Target, a PaaI family thioesterase from Myroides: MSSRVVSVEKGQVVFELKGEEFHYNLIGSLHGGIISTVLDSAIGCSLLSTLEIGESFTSLDLKVNFLRRITADTPPLTTKTKIIHKGRTTAYLECELLDAEGKLYAHAVSNCMIFR

Starting minibinder, 79 residues: GKYEFEFDFLKNLLLILTEAIEEENENEEARKILLRLFQNAFEQFKKLAKKAKKEGFDVDKFEFVIYEFDKILDKLENQ

Backbone model:
Amino acid sequence: MSSRVVSVEKGQVVFELKGEEFHYNLIGSLHGGIISTVLDSAIGCSLLSTLEIGESFTSLDLKVNFLRRITADTPPLTTKTKIIHKGRTTAYLECELLDAEGKLYAHAVSNCMIFR
Amino acid sequence: GKYEFEFDFLKNLLLILTEAIEEENENEEARKILLRLFQNAFEQFKKLAKKAKKEGFDVDKFEFVIYEFDKILDKLENQ
């Protein structure tokens, strides 16, 4: 597995991606599916951390922007999630994939439905 | 298969959460949040296996994974 949880608080579950643990395509770039999976996990876990026992959610969409190439030389990246809106039945979240200097490698937004 | 990607996604998330819970010895609030995340992901995994079985797919390997994570959850809740 190329990722792990590195911090947890309500509304913010941070995942880390390490370059040496990645599988890369023939041109040396990390597969977009792996990037999308980490962003989706961070969004989902961050939202779930704010829900009550017995509540669940489903993602209605996920839009990912791949902004900076990730290669084997890329330093460890972390997710930063923001709950832009959370109501009784819907939520809208964004997640950034950043290096330690704050450079943005990928960005995602997701609309979610909350169930009881 | 039709369900294989989602099963693999949830399995990997459960493994990541297991490690995170085992490493969280000092922050009880963080550990409680992690356990809730594990439980929710595990319920999704079990629901997916039931759905796949109703649709006629062979779910034996996923039911084995459920058995293993059920044991892991019991261990994590008793730490």
């Amino acid at each position: 597995m190329s990722s792990r949880v590195v911090s947890v608080e309500k509304g913010q579950v941070v995942f880390e991606l390490k370059g040496e643990e990645f599988h890369y395509n023939l041109i040396g770039s990390l597969h977009g599916g792996i990037i999308s999976t980490v962003l989706d996990s961070a969004i989902g876990c961050s939202l779930l951390s704010t829900l009550e026992i017995g509540e669940s959610f489903t993602s209605l969409d996920l839009k990912v922007n791949f902004l900076r190439r990730i290669t084997a030389d890329t330093p460890p990246l972390t997710t930063k999630t923001k709950i832009i809106h959370k109501g009784r039945t819907t939520a809208y979240l964004e997640c950034e994939l950043l290096d330690a200097e704050g450079k943005l490698y990928a960005h995602a937004v997701s609309n979610c439905m909350i169930f009881r | 298969g039709k369900y294989e990607f989602e099963f693999d996604f949830l399995k990997n998330l459960l493994l990541i959460l297991t490690e995170a819970i085992e490493e969280e010895n000092e922050n009880e609030e963080a550990r409680k949040i992690l356990l809730r995340l594990f439980q929710n992901a595990f319920e999704q995994f079990k629901k997916l296996a039931k759905k796949a079985k109703k649709e006629g797919f062979d779910v034996d390997k996923f039911e084995f994974v459920i058995y293993e994570f059920d044991k892991i959850l019991d261990k994590l809740e008793n730490q």

The site combined the target's N-terminal strands (Val5, Val8, Phe15), a helix face (Thr37 to Ser49), and the following loop and strand (Leu51 to Phe57). Two binder helices lay across it. All structures and outcomes were computed rather than measured, so every statement about binding is a prediction.

## Step 1: L34N

Binder Leu34, in helix 2, rested against target Val8. The predicted effect of L34N was strongly negative. No reliable pose emerged, suggesting that a polar amide suited this hydrophobic contact poorly.

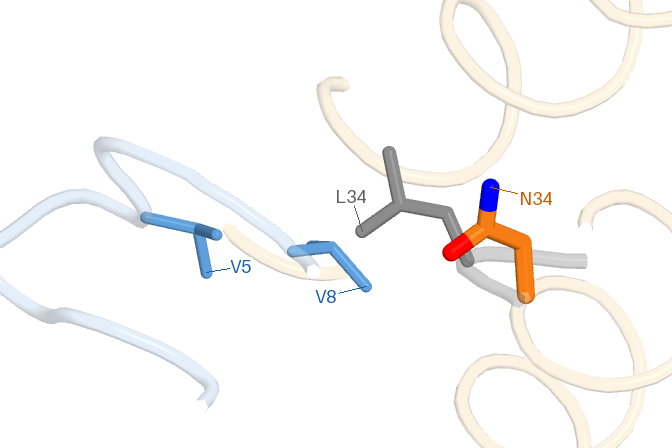
L34N beside target Val5 and Val8, with the old side chain gray, the new one orange and target residues blue. Dashes in these pictures mark polar contacts in a single prediction; the text counts only contacts that most of the models share.

## Step 2: R36Q

Arg36, in binder helix 2, hydrogen-bonded to the backbone of target Leu48, Leu51 and Glu52. The change had a negative predicted effect. Glutamine only grazed that stretch, probably lacking the reach and hydrogen-bond donors to bridge its carbonyls.

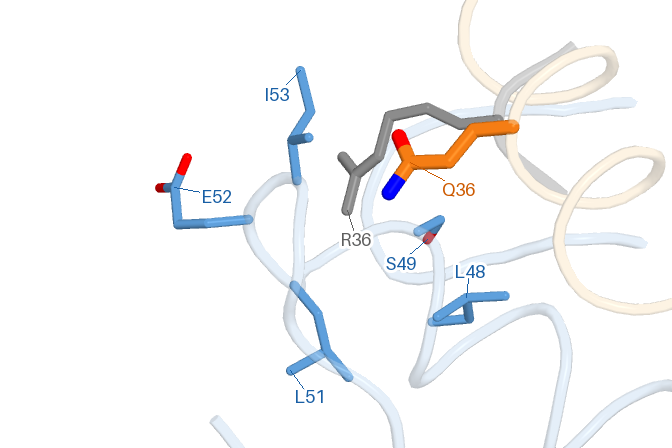
R36Q near target Leu48, Leu51 and Glu52.

## Step 3: F5L+L37F

Binder Phe5 brushed target Thr37, while binder Leu37 sat against target Val13, Cys45 and Leu48. Together the changes had a strongly negative predicted effect. Leu5 made no lasting contact, Phe37 reached target Ser41, Gly44 and Phe57, and the pose shifted, costing helix 1 contacts with the N-terminal strands. The added ring may have been too bulky, though neither change was tested alone.

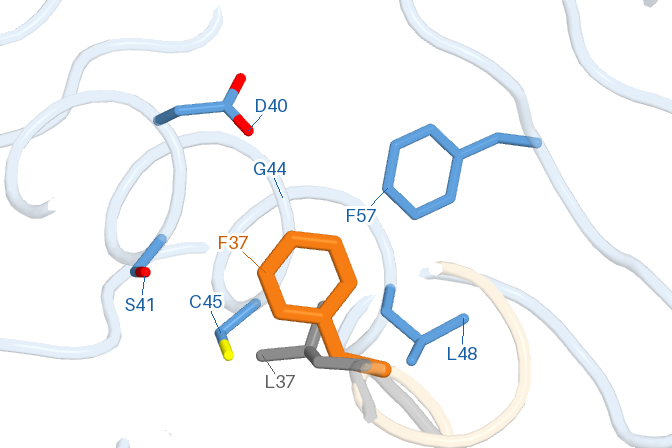
L37F near target Cys45, Leu48 and Phe57, with the old binder laid onto the new pose.

## Step 4: E24F+L37V

Glu24, in binder helix 1, had no stable target contact; Leu37 touched target Val13, Cys45 and Leu48. The predicted effect was positive, and both changes entered the parent sequence, the best design so far. Phe24 covered target Val5, Val6 and Val8, while Val37 met target Cys45, Leu48 and Ser49. Binder Glu23 also gained a salt bridge to target Arg4. Burial of the strand's valines, an easier fit against the helix, or both could account for the gain.

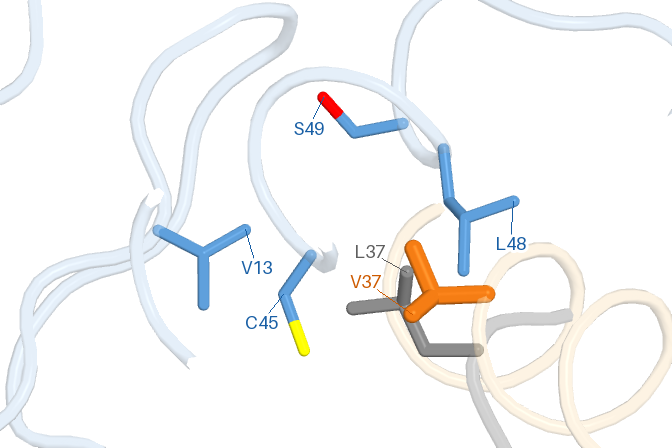
L37V among target Val13, Cys45, Leu48 and Ser49.

## Step 5: V37W+N40L

Binder Val37 contacted target Cys45, Leu48 and Ser49; binder Asn40 touched target Leu48 and hydrogen-bonded to the Glu52 and Gly54 backbone. The pair's predicted effect was strongly negative. Trp37 extended to target Ser41 and Phe57, Leu40 lost the hydrogen bonds, and the pose moved. The resemblance to step 3 suggested crowding at position 37.

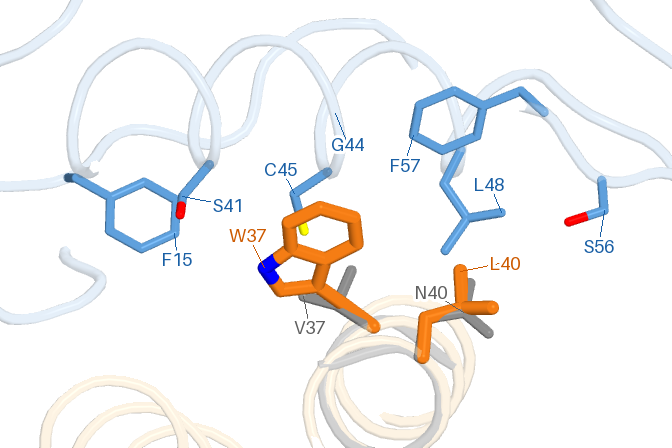
V37W+N40L near target Cys45, Leu48 and Phe57, with the old binder overlaid on the new pose.

## Step 6: F9Y+I33N

Binder Phe9 lay on target Thr37, Asp40 and Ser41, and binder Ile33 on target Val8, Glu9 and Ser49. The predicted effect was strongly negative. Tyr9 hydrogen-bonded to the target Asp40 backbone, but Asn33 hardly reached target Val8. Lost packing at 33 was a plausible cause, with the tyrosine's share unresolved.

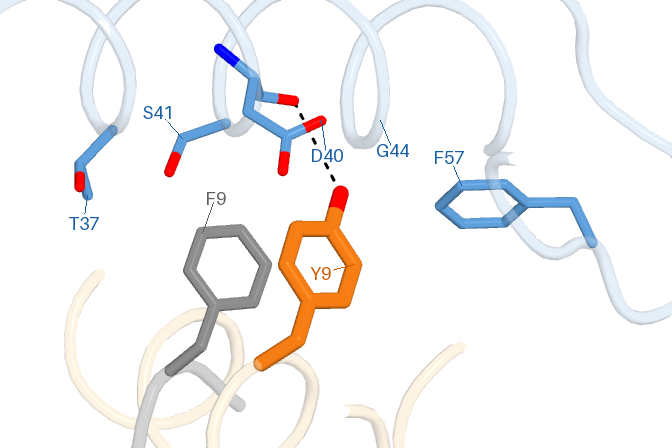
F9Y beside target Thr37, Asp40 and Phe57.

## Step 7: A20E+Q39F

Binder Ala20 touched target Val5, and binder Gln39 touched target Ile53. Here the predicted effect was negative. Both contacts survived, and Glu20 added packing against target Arg4 and a hydrogen bond to the Val5 backbone, so the contacts did not explain the decline.

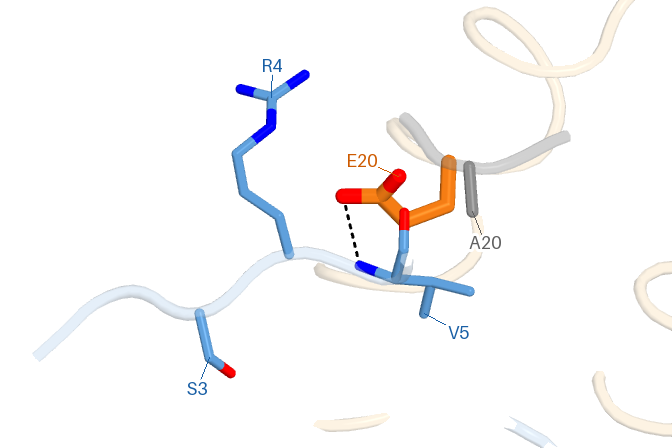
A20E beside target Ser3, Arg4 and Val5.

## Step 8: A30K+F42L

In binder helix 2, Ala30 met target Val8, while Phe42 had no consistent target contact. The predicted effect was neutral, leaving the parent sequence unchanged. Lys30 kept the packing and hydrogen-bonded to that valine's backbone, and Leu42 stayed off the target. Both positions appeared tolerant.

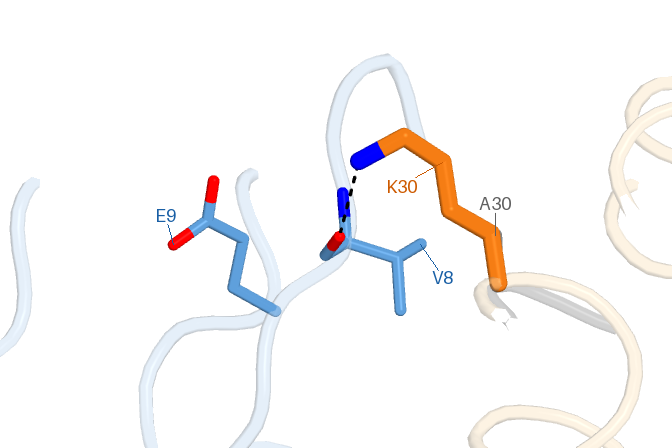
A30K next to target Val8 and Glu9.

## Step 9: Q39R

Binder Gln39 leaned on Ile53 in the target loop. Arginine had a neutral predicted effect. It only skimmed the isoleucine, implying that this contact contributed little.

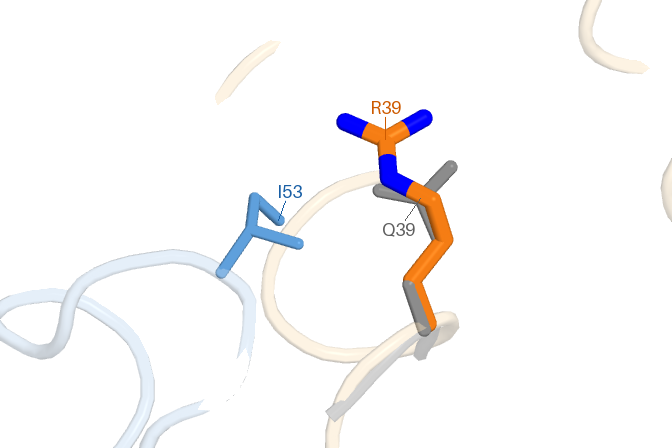
Q39R beside target Ile53.

## Step 10: E23R+A30S

Binder Glu23 formed the salt bridge with target Arg4, and binder Ala30 contacted target Val8. The predicted effect was again neutral. Ser30 kept its contact, while Arg23 placed a like charge near target Arg4 but hydrogen-bonded to the Val5 backbone. The bridge was perhaps worth little, or the new bond offset its loss.

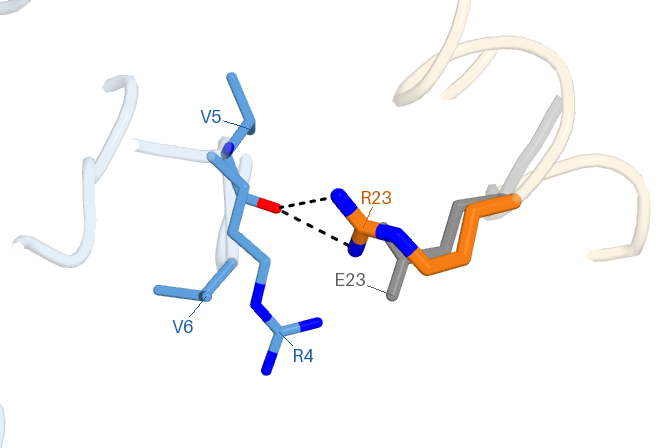
E23R near target Arg4, Val5 and Val6.

## Step 11: F24Y+L34Y

Binder Phe24 covered target Val5, Val6 and Val8, the last shared with binder Leu34. The two tyrosines had a strongly negative predicted effect. The binder could not be placed with confidence, possibly because the hydroxyls, or the bulk at 34, disrupted this nonpolar cluster.

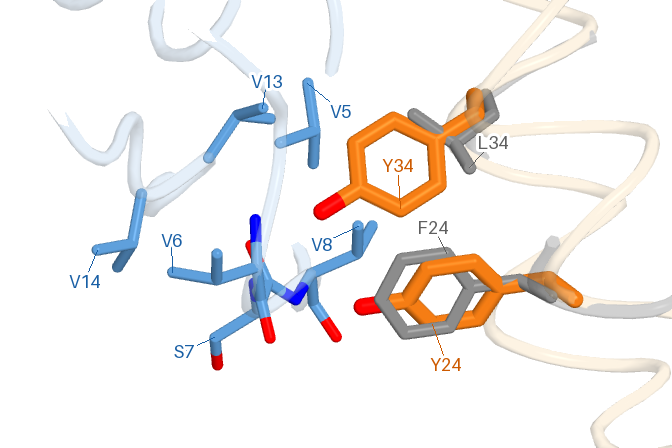
F24Y+L34Y laid onto the earlier pose, near target Val5, Val6, Val8 and Val13.

## Step 12: I16R+L17S

In binder helix 1, Ile16 packed against target Phe15, and Leu17 lightly touched target Cys45. The predicted effect was negative. Arg16 still met the phenylalanine, whereas Ser17 had no lasting contact. A more polar helix face may have matched this hydrophobic surface less well.

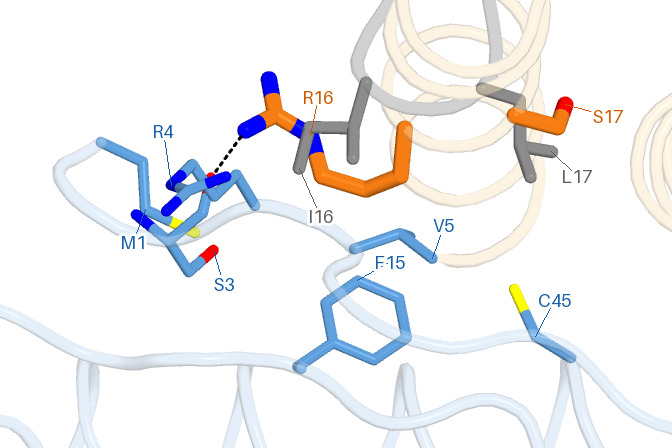
I16R+L17S near target Arg4, Phe15 and Cys45.

## Step 13: I33S

Binder Ile33 spanned the target's strand (Val8, Glu9) and helix (Ser49). Serine alone produced a strongly negative predicted effect. It scarcely reached target Val8, and binder Phe24 and Ala30 lost their packing there too. The isoleucine apparently helped to seat its neighbors.

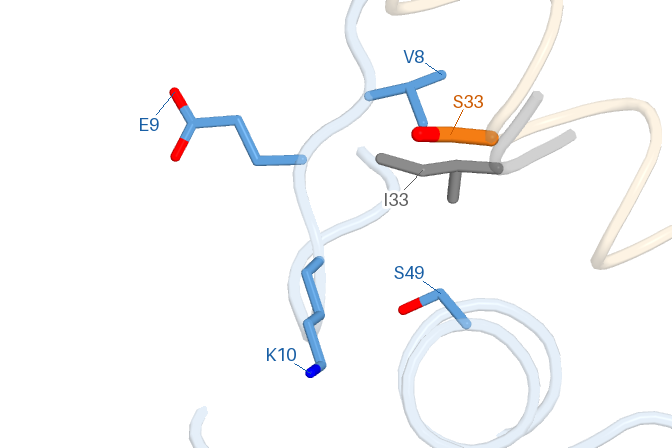
I33S among target Val8, Glu9, Lys10 and Ser49.

## Step 14: F9A+L34Y

Binder Phe9 contacted target Thr37, Asp40 and Ser41, and binder Leu34 contacted target Val8. The predicted effect was strongly negative, with no dependable pose. Sharing L34Y with step 11 made that change a suspect, although removing the Phe9 ring could also have mattered.

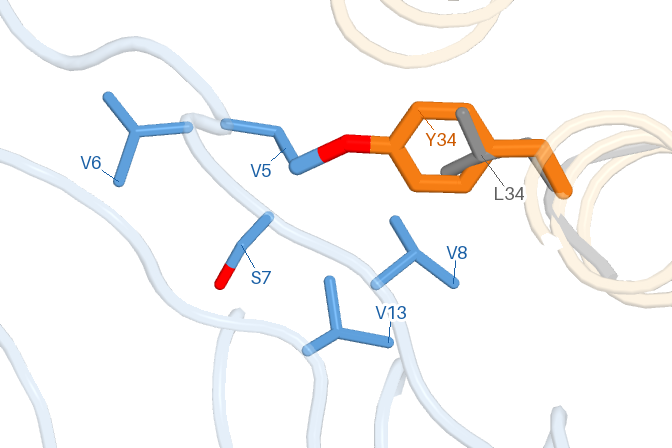
L34Y near target Val5, Val8 and Val13.

## Step 15: I33F

Binder Ile33, between target Val8, Glu9 and Ser49, became phenylalanine. This had a strongly negative predicted effect. The ring retained those partners and added target Lys10, so the contacts alone gave no explanation. Shape probably mattered here as well as hydrophobicity.

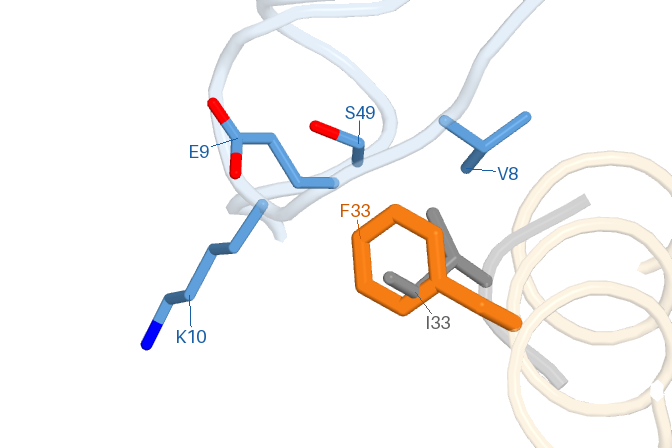
I33F among target Val8, Glu9, Lys10 and Ser49.

## Step 16: Q44M

Gln44, in binder helix 2, hydrogen-bonded to the backbone of target Phe57. The predicted effect was positive, and Q44M joined the parent sequence. Methionine traded the bond for packing against target Leu48, Ser56 and Phe57, a largely nonpolar patch that likely suited its flexible side chain.

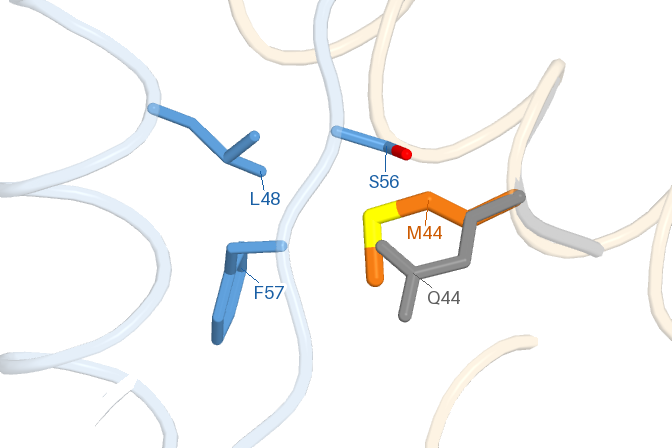
Q44M beside target Leu48, Ser56 and Phe57.

## Step 17: M44W

The binder's new Met44 lay against target Leu48, Ser56 and Phe57. With tryptophan, the predicted effect was strongly negative. The ring settled on target Phe57 and Thr58, while binder Leu13 lost target Phe15 and binder Asn40 lost its bond to target Glu52. The rigid indole may have disturbed the wider fit.

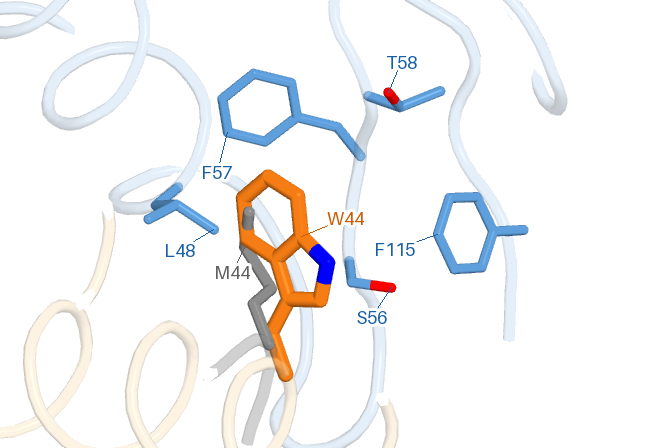
M44W near target Leu48, Phe57 and Thr58.

## Step 18: F24H+I33A

Binder Phe24 lay over target Val5, Val6 and Val8, and binder Ile33 against target Val8, Glu9 and Ser49. The combined predicted effect was strongly negative. His24 retained only target Val6, and Ala33 only target Val8. Either loss of hydrophobic cover could have contributed.

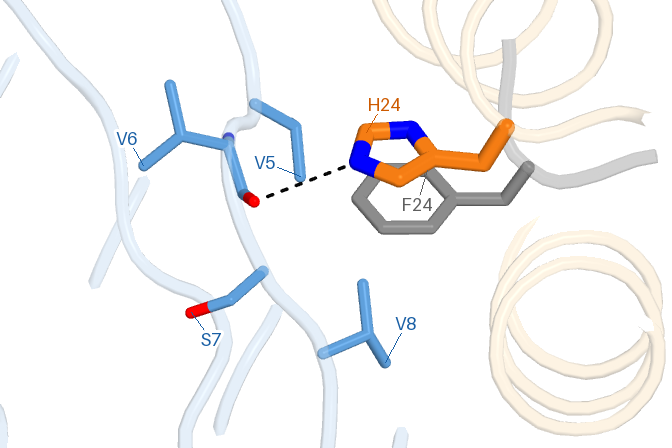
F24H along target Val5, Val6, Ser7 and Val8.

## Step 19: N40L+A41Y

Binder Asn40 touched target Ile53 and hydrogen-bonded to the Glu52 and Gly54 backbone; binder Ala41 just brushed target Leu48. The predicted effect was positive, and both changes were kept. Leu40 lay along target Leu48, Leu51, Glu52 and Ile53. Tyr41 packed against target Gly44, Cys45, Leu48 and Phe57 and hydrogen-bonded to the Cys45 backbone. Rings at 37 had reached this same surface in shifted poses, so position 41 may have offered a better approach, though neither change was isolated.

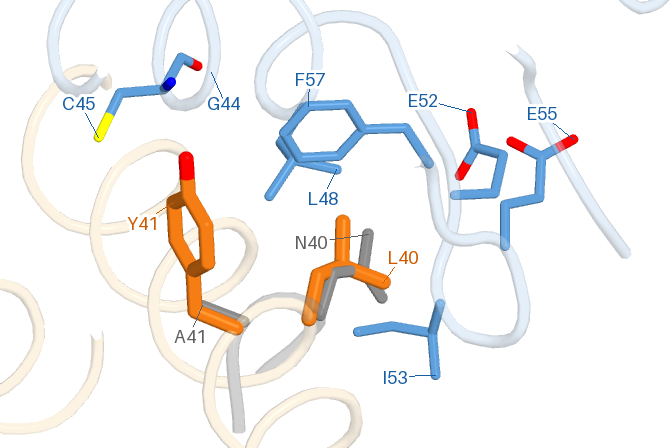
N40L+A41Y near target Cys45, Leu48, Ile53 and Phe57.

## Final design

The best design came from step 19 and carried E24F+L37V+N40L+A41Y+Q44M. Relative to the start, the predicted effect was strongly positive, and the interface was modelled with confidence.

Final sequence: GKYEFEFDFLKNLLLILTEAIEEFNENEEARKILLRVFQLYFEMFKKLAKKAKKEGFDVDKFEFVIYEFDKILDKLENQ

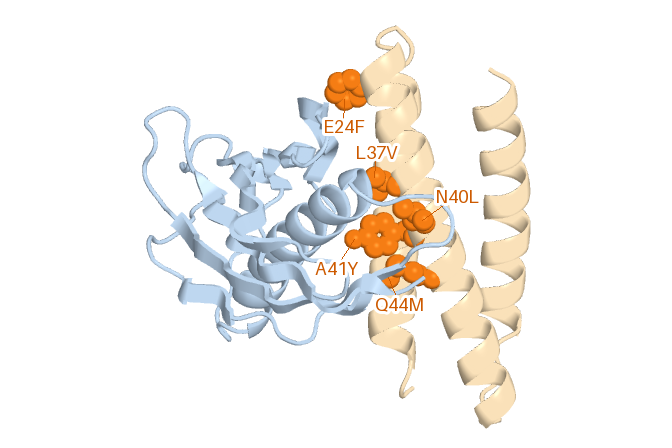
The final complex, with the target pale blue, the binder pale orange and side chains differing from the start as orange spheres.

## What the predictions favored

At the target's valine-rich strand, the predictions favored hydrophobic cover from binder Phe24, Ile33 and Leu34. Single changes argued against serine or phenylalanine at 33 and asparagine at 34; tyrosine at 34 fared badly in both pairings. Binder Phe9 and Leu13 supplied further packing, though their individual importance was not established.

Along the target helix and the following loop and strand, the favored binder combined compact Val37 with Leu40, aromatic Tyr41 and flexible Met44, while Arg36 donated hydrogen bonds to the target backbone. Positions 23, 30 and 39 tolerated polar or charged replacements. The predictions argued against large rings at 37, tryptophan at 44 and a polar pair at 16 and 17. Added bulk appeared useful mainly where the binder had left nonpolar target surface uncovered.